Target, Mth938-like domain-containing protein: MRPGPETGPAACYGGLMHIDSYEFGHIVIDGKSYRQDLLIWPGRILSDWWRAEGHLLQIVDVYEALAANPQVLVVGMGQPGRMQVDPALAAHLKDQGVELIALPTREACQFINRLEGKRRLAAALHLTC

Starting nanobody, numbered sequentially: DVQLQASGGGSVQAGGSLRLSCVASQNVFSLGAIGWYRQVPGSQRERVALILFGTPYYAGSVEGRFTISRDNAKNSIYLQMNNLKPEDSAVYYCRAFTGDIYWGQGTQVTVSS

Folding the sequences together gives this model.
């Protein structure tokens, strides 16, 4: 499906989120500031979120986002990118047909903005190191 | 809509035990993810224990001391907290995820040294 011109409801697809800016420890999404790690899925931003292990992303950390049946999970690995994706989670995503994109968080934010409105996406964003 | 009611908090000396209970208004504990969270004033709420697809998961700080369990017949989950430490003092919340997130009211746990 393609996004069309912004002229009516039928031309809009997917999530409506736009990341306005990111810097170390601080992200602005749709005009709202967040200073904590985030889990995002269509229609929801969970800001009261952190992982069982600070630098390892596991299925117990993202199951809410996965229940929304995203086509892609974008992982912001922190800056410079020390957070890792648990191999068991990566295998689960592959088995479920969910594309995994793991990038340092600045690049992840840019990638999210390019995908918004084009893909049903979820994101797990680590904001610091 | 799911209503969650947590109870069983209280005061106890270090080394003691408490058992928290959470009763749901609907049968949600067989389908989704359910768990216990806690919050110390001035901090984020943290996950303490979770049952996800029947498998329990624990925060490292409580593993071996806390046990989450489920009684589907009573629409209830429990948190057995043994060998309590002052750093376990917090408001404890139960939470259910069924596609939406539902929180119980908090129950205070206070562990004195």
């Amino acid at each position: 499906m393609r996004p069309g011109p912004e002229t009516g409801p039928a031309a809009c697809y997917g999530g409506l989120m736009h990341i306005d800016s990111y810097e170390f420890g601080h992200i602005v999404i749709d005009g709202k500031s967040y200073r904590q790690d985030l889990l995002i899925w269509p229609g929801r931003i969970l800001s009261d979120w952190w992982r069982a292990e600070g630098h390892l992303l596991q299925i117990v950390d993202v199951y809410e986002a996965l229940a929304a049946n995203p086509q892609v999970l974008v992982v912001g690995m922190g800056q410079p990118g020390r957070m890792q994706v648990d191999p068991a989670l990566a295998a689960h995503l592959k088995d479920q047909g969910v594309e995994l994109i793991a990038l340092p968080t600045r690049e992840a934010c840019q990638f999210i903005n390019r995908l918004e409105g084009k893909r049903r996406l979820a994101a797990a964003l680590h904001l610091t190191c | 809509d799911v209503q969650l009611q947590a109870s069983g908090g209280g005061s106890v000396q270090a080394g003691g035990s408490l058992r928290l209970s959470c009763v749901a208004s609907q049968n949600v504990f067989s389908l989704g993810a359910i768990g216990w969270y806690r919050q110390v004033p001035g901090s984020q709420r943290e996950r303490v224990a979770l049952i996800l697809f029947g498998t329990p998961y624990y925060a490292g700080s409580v593993e071996g001391r806390f046990t989450i369990s489920r009684d589907n017949a009573k629409n209830s989950i429990y948190l057995q907290m043994n060998n309590l430490k002052p750093e376990d003092s917090a408001v404890y919340y139960c939470r259910a995820f069924t596609g939406d997130i539902y929180w119980g009211q908090g129950t205070q746990v206070t562990v004195s040294s």

All structures and binding effects described here were computed, and none was measured.

## Variant 1

Leu52→Trp + Arg95→Leu + Phe97→Asn was applied to the starting nanobody, the initial template. Leu52 had contacted target Val60 and Tyr63, Arg95 had hydrogen-bonded to target Tyr63 and paired with Glu64, and Phe97 had covered target Tyr63, Glu64 and Ala67. Predicted affinity turned out lower. No reliable pose emerged, possibly because CDR3 lost both a charge pair and an aromatic surface.

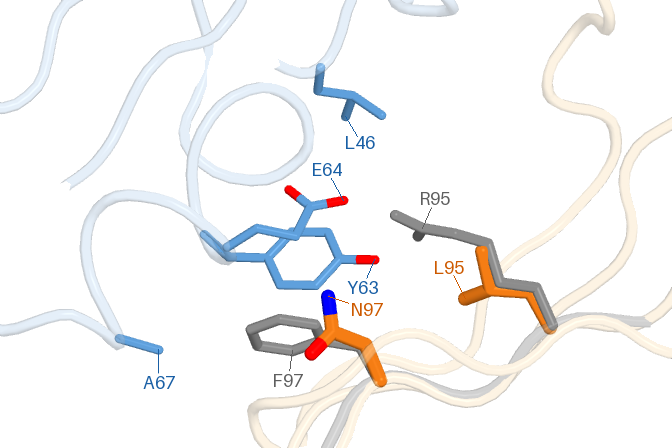
Phe97→Asn + Arg95→Leu, overlaid on the template's pose near target Leu46, Tyr63, Glu64 and Ala67, with old side chains gray, new ones orange and target residues blue. Throughout, dashed lines are the polar contacts of just the one model drawn; only those that persist from model to model count as bonds in the text.

## Variant 2

Gly32→Ile + Ala33→Gly altered CDR1, where Gly32 had no steady contact and Ala33 lay against target Tyr63. Calculations indicated that the pair strongly favored complex formation, and it became the template. Ile32 now rested on target Tyr63, Gly33 only grazed it, and binder Ile101 gained contact with target Leu46. The branched hydrocarbon probably buried more of the tyrosine ring, although neither mutation was tested alone.

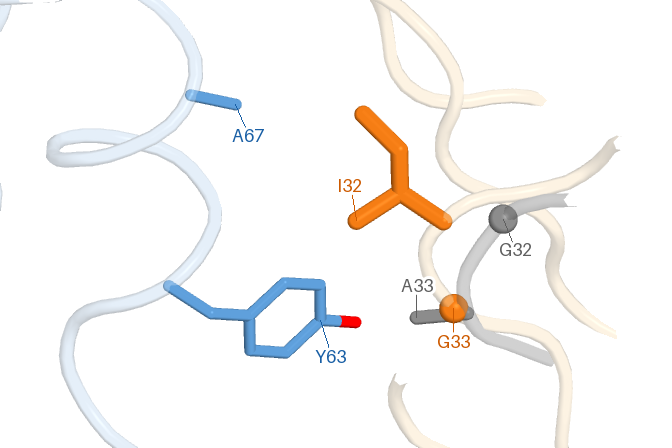
Gly32→Ile + Ala33→Gly beside target Tyr63 and Ala67.

## Variant 3

Leu50→Met + Asp100→Tyr replaced a CDR2 contact with target Val60 and Tyr63 and a CDR3 salt bridge to target Arg44. Modelled affinity came out far behind the template's. The complex could not be placed with confidence. Tyrosine cannot preserve the charge pair, and flexible methionine may have fitted less well than leucine.

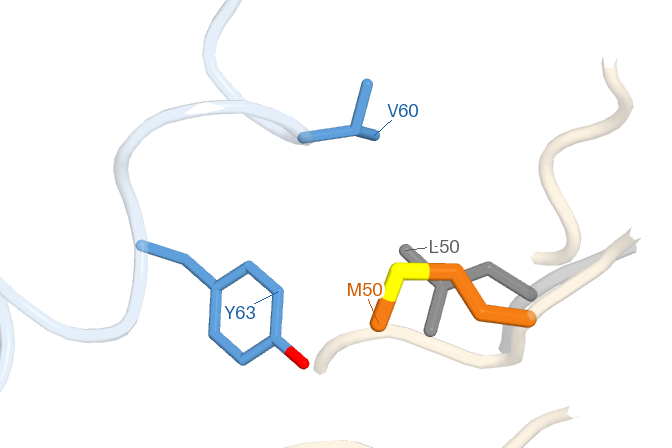
Leu50→Met beside target Val60 and Tyr63.

## Variant 4

Gly33→Asn + Leu50→Phe enlarged residues that had, respectively, grazed target Tyr63 and contacted target Val60 and Tyr63. This pushed predicted binding sharply downward. No dependable pose was found; larger side chains may have crowded the tyrosine.

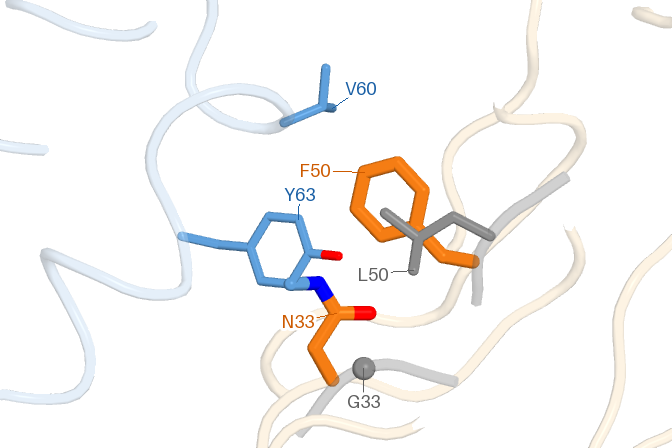
Leu50→Phe + Gly33→Asn beside target Val60 and Tyr63.

## Variant 5

Phe29→Ser + Gly33→Ser + Thr98→Asn changed the glycine skirting target Tyr63 and two residues without steady contacts. The target was predicted to be engaged better than by the template, and all three mutations were carried forward. Ser33 touched and hydrogen-bonded to target Tyr63, Ser29 and Asn98 made no steady contact, and binder Leu50 lost target Val60. The small hydroxyl side chain plausibly explained the gain, but its effect was not isolated.

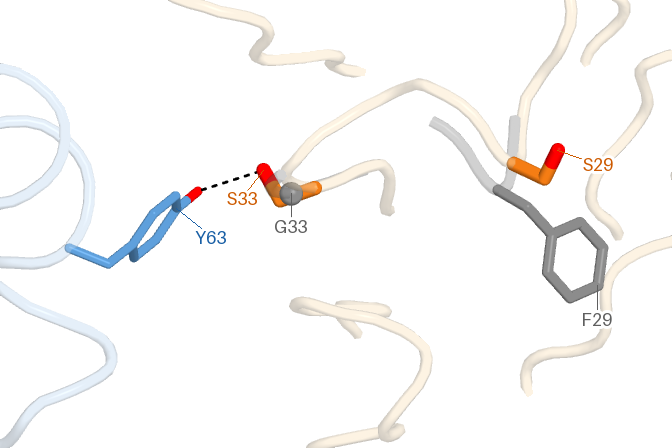
Gly33→Ser + Phe29→Ser, with target Tyr63.

## Variant 6

Leu52→Arg + Arg95→Leu + Phe97→Pro replaced three neighbors of target Tyr63, of which Arg95 also paired with target Glu64 and Phe97 reached Glu64 and Ala67. The mutations yielded a much looser predicted binder, with no trustworthy pose. The salt bridge was again forfeited, and proline may have distorted CDR3.

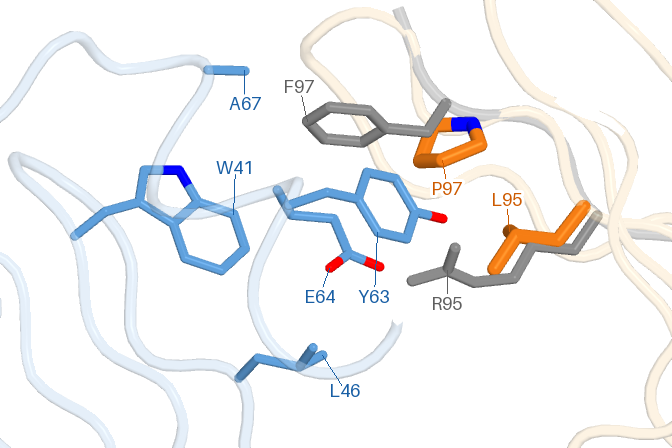
Phe97→Pro + Arg95→Leu, overlaid on the template's pose near target Trp41, Leu46, Tyr63, Glu64 and Ala67.

## Variant 7

Ser33→Thr + Ile101→Leu modified the hydrogen-bond partner of target Tyr63 and the CDR3 residue touching target Leu46. Computed affinity turned out much lower, and the binding geometry was unresolved. Both mutations were conservative, suggesting that shape mattered at one or both sites.

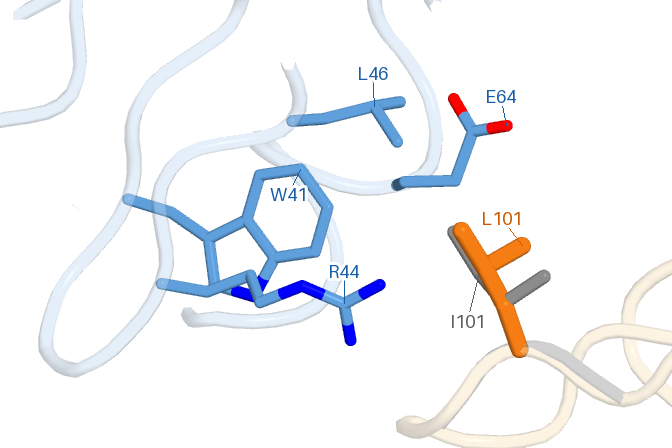
Ile101→Leu, overlaid on the template's pose near target Trp41, Arg44, Leu46 and Glu64.

## Variant 8

Leu52→Tyr + Ile101→Gln replaced aliphatic contacts with target Tyr63 and Leu46, respectively. Calculations indicated that this strongly disfavored complex formation. No credible pose resulted. The ring may have been too bulky, or glutamine too polar beside the target leucine.

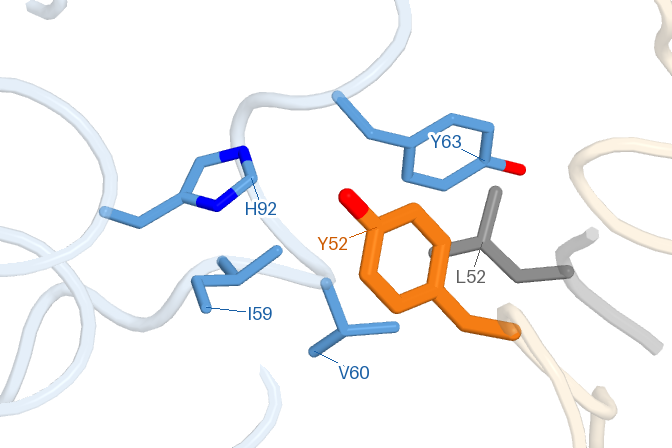
Leu52→Tyr among target Ile59, Val60, Tyr63 and His92.

## Variant 9

Ile32→Gln + Ser33→Gly + Arg95→Thr changed a nonpolar contact and the hydrogen bonds to target Tyr63, along with the salt bridge to target Glu64. Predicted affinity fell far behind the template's, and placement was uncertain. Gly33 had been tolerated in variant 2, so the other mutations were the likelier causes.

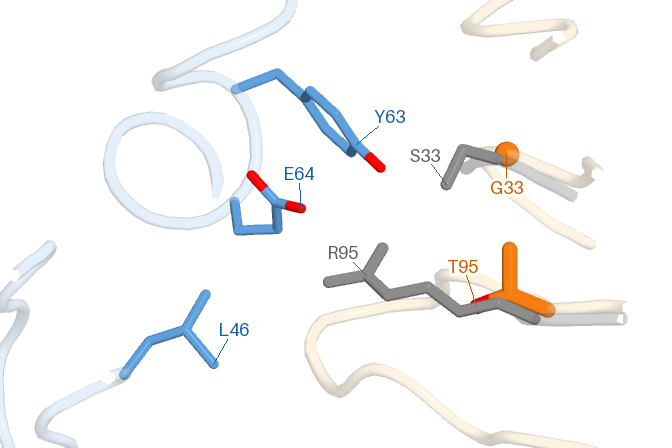
Arg95→Thr + Ser33→Gly, overlaid on the template's pose near target Leu46, Tyr63 and Glu64.

## Variant 10

Ser33→Asp + Arg95→Asp + Phe97→Ala replaced residues surrounding target Tyr63, the latter two also contacting target Glu64. Modelled binding was driven steeply downward, without a convincing pose. Aspartate would be expected to repel the target glutamate, and alanine offers little of phenylalanine's surface.

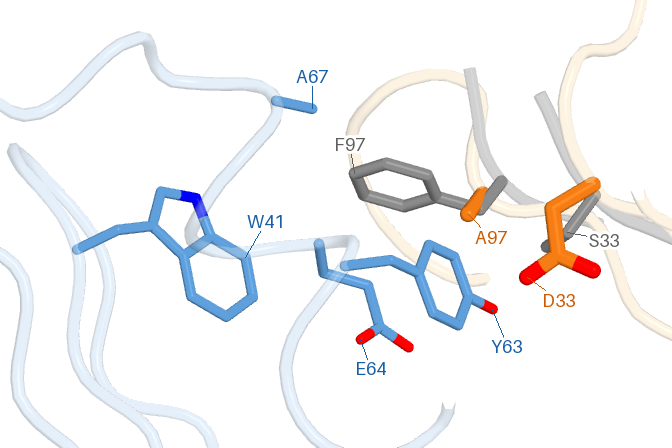
Phe97→Ala + Ser33→Asp, overlaid on the template's pose near target Trp41, Tyr63, Glu64 and Ala67.

## Variant 11

Ser33→Pro + Tyr57→Leu + Ile101→Val altered contacts with target Tyr63, Val60 and Leu46, respectively. The target was engaged far worse than by the template in the prediction, which gave no firm pose. Proline lacks serine's hydroxyl, and the smaller residues may have left gaps.

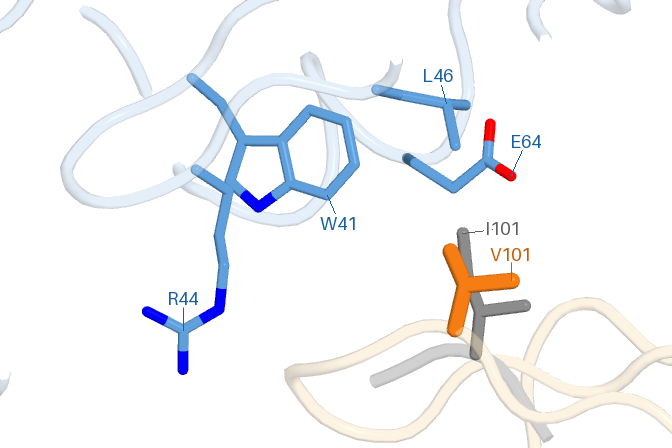
Ile101→Val near target Trp41, Arg44, Leu46 and Glu64.

## Variant 12

Ile32→Gln + Ser33→Thr changed the CDR1 pair that lay against target Tyr63, with Ser33 hydrogen-bonded to it. The result was a far looser predicted binder. Gln32 left the tyrosine and only brushed target Ala67, while Thr33 kept contact but not the hydrogen bond. Binder Arg47 also lost target Trp50. Glutamine probably covered the ring poorly, and threonine's methyl group may have misaligned its hydroxyl.

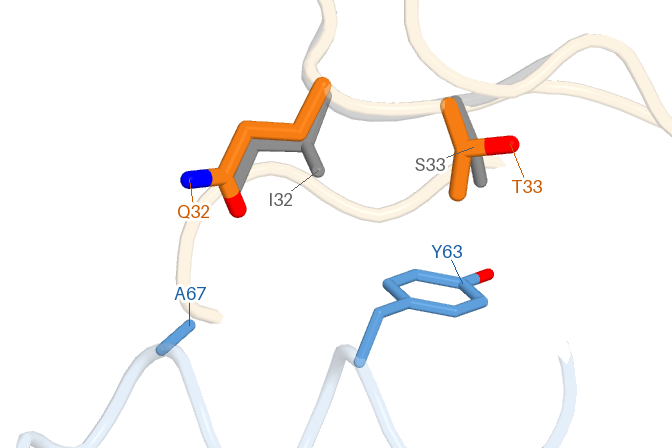
Ser33→Thr + Ile32→Gln beside target Tyr63 and Ala67.

## Variant 13

Leu52→Glu + Tyr57→Phe altered the CDR2 contacts with target Tyr63 and Val60, respectively. Predicted affinity turned out far lower, with no well-defined pose. Placing a charge against the target ring was plausibly costly, although the lost Tyr57 hydroxyl may also have mattered.

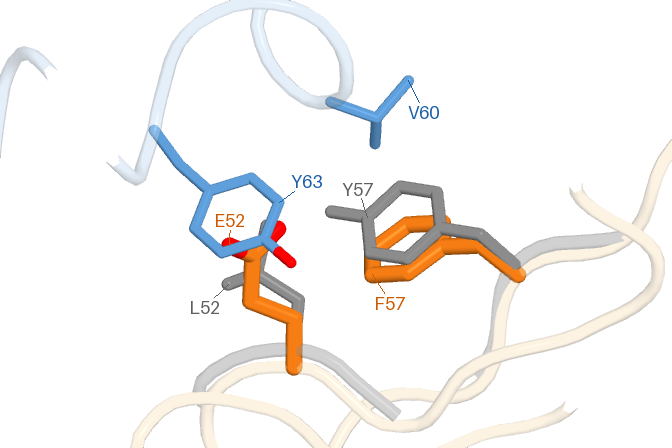
Leu52→Glu + Tyr57→Phe, overlaid on the template's pose near target Val60 and Tyr63.

## Variant 14

Ile32→Leu + Ser33→Thr + Asn98→Thr changed the CDR1 pair on target Tyr63 and reverted a residue with no steady contact. Calculations indicated that complex formation was heavily disfavored, and no pose was reliable. Thr33 was shared with variants 7 and 12, suggesting that branching was unwelcome there, though it never appeared alone.

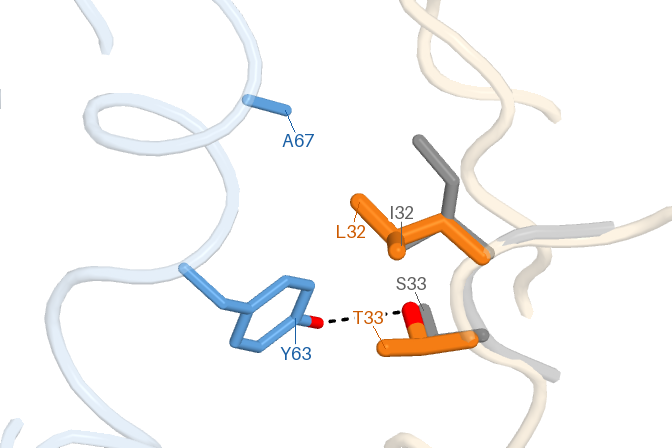
Ile32→Leu + Ser33→Thr beside target Tyr63 and Ala67.

## Variant 15

Tyr57→Arg + Arg95→Met + Phe97→Met replaced a contact with target Val60 and the CDR3 pair on target Tyr63 and Glu64. Computed affinity came out far behind the template's, and the arrangement remained uncertain. Methionine retains bulk but supplies neither charge nor a flat ring, which may explain part of the loss.

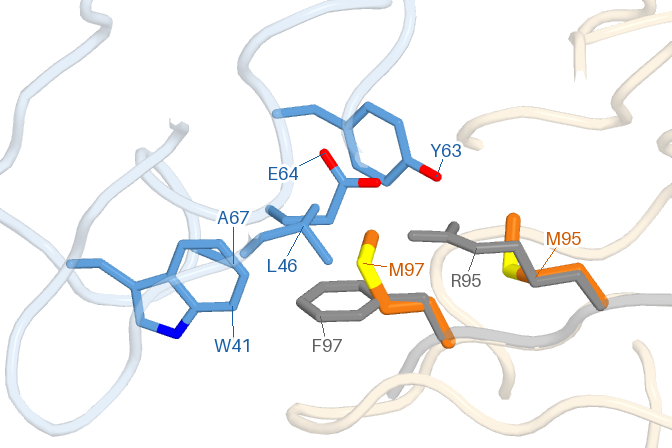
Phe97→Met + Arg95→Met, overlaid on the template's pose near target Trp41, Leu46, Tyr63, Glu64 and Ala67.

## Variant 16

Leu52→Ile + Tyr57→Leu reshaped the residues touching target Tyr63 and Val60, respectively. Predicted binding dropped sharply. Ile52 still met target Tyr63, but Leu57 left Val60 and merely grazed target Ala52. Binder Ile101 gained target Trp41, whereas binder Arg47 lost its packing against target Val60, Leu50 lost target Tyr63, and Arg95 lost its hydrogen bond. These scattered changes suggested that the whole interface had shifted.

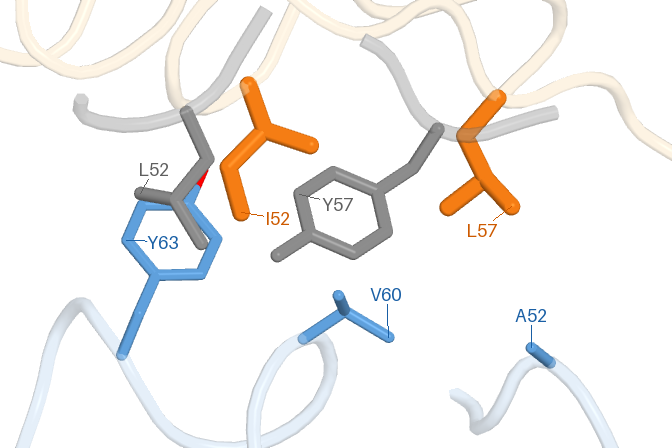
Leu52→Ile + Tyr57→Leu near target Ala52, Val60 and Tyr63.

## Variant 17

Leu52→Ile + Tyr57→Arg changed the same CDR2 contacts with target Tyr63 and Val60. The target was predicted to be engaged much worse than by the template, and no secure pose was obtained. Arginine probably suited the nonpolar target valine poorly, but Ile52, shared with variant 16, could also have been responsible.

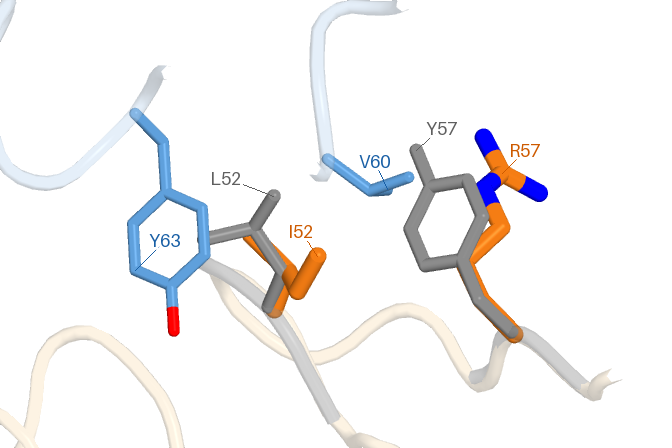
Leu52→Ile + Tyr57→Arg, overlaid on the template's pose near target Val60 and Tyr63.

## Final design and target preferences

Variant 5 was the best design overall, differing from the start by Phe29→Ser + Gly32→Ile + Ala33→Ser + Thr98→Asn. It was predicted to bind far better than the starting nanobody, with moderate confidence in its interface.

Final sequence: DVQLQASGGGSVQAGGSLRLSCVASQNVSSLISIGWYRQVPGSQRERVALILFGTPYYAGSVEGRFTISRDNAKNSIYLQMNNLKPEDSAVYYCRAFNGDIYWGQGTQVTVSS

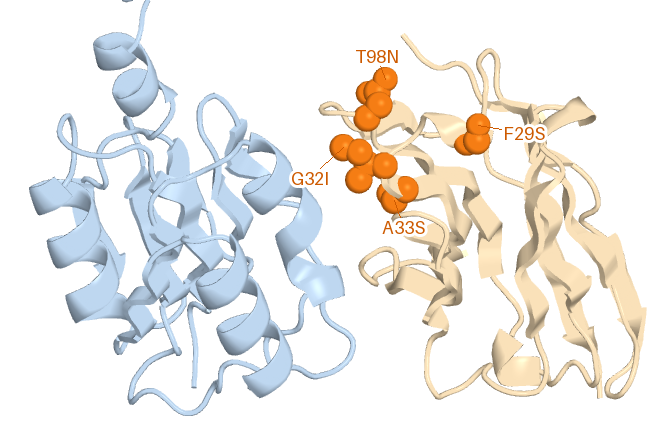
The final complex, with the target pale blue, the binder pale orange and side chains that differ from the start as orange spheres.

The predictions favored a binder that enclosed the helical target residue Tyr63, using aliphatic Ile32, Leu50 and Leu52, aromatic Phe97, and hydrogen bonds from small Ser33 and cationic Arg95. Arg95 also paired with target Glu64, and Phe97 extended over Glu64 and Ala67. At the edges, the preferred binder residues were Tyr57 against target Val60 and Ile101 against target Leu46.

Framework residues 44 to 47 also carried the interface but were never varied. Binder Gln44 met target Gln36 and the Trp49 backbone, and binder Glu46 lay against target Trp50. Binder Arg45 and Arg47 paired with target Asp48 and Asp61, respectively, and Arg47 also touched target Trp50 and Val60.

Because mutations always came in groups, preferences at single positions remained inferences. The predictions argued against replacing binder Arg95, Phe97 or Tyr57, exceeding serine's size at position 33, or putting polar or bulky residues in place of the aliphatic contacts. Even conservative exchanges appeared only in variants that fared poorly, so the models favored keeping the close fit around target Tyr63.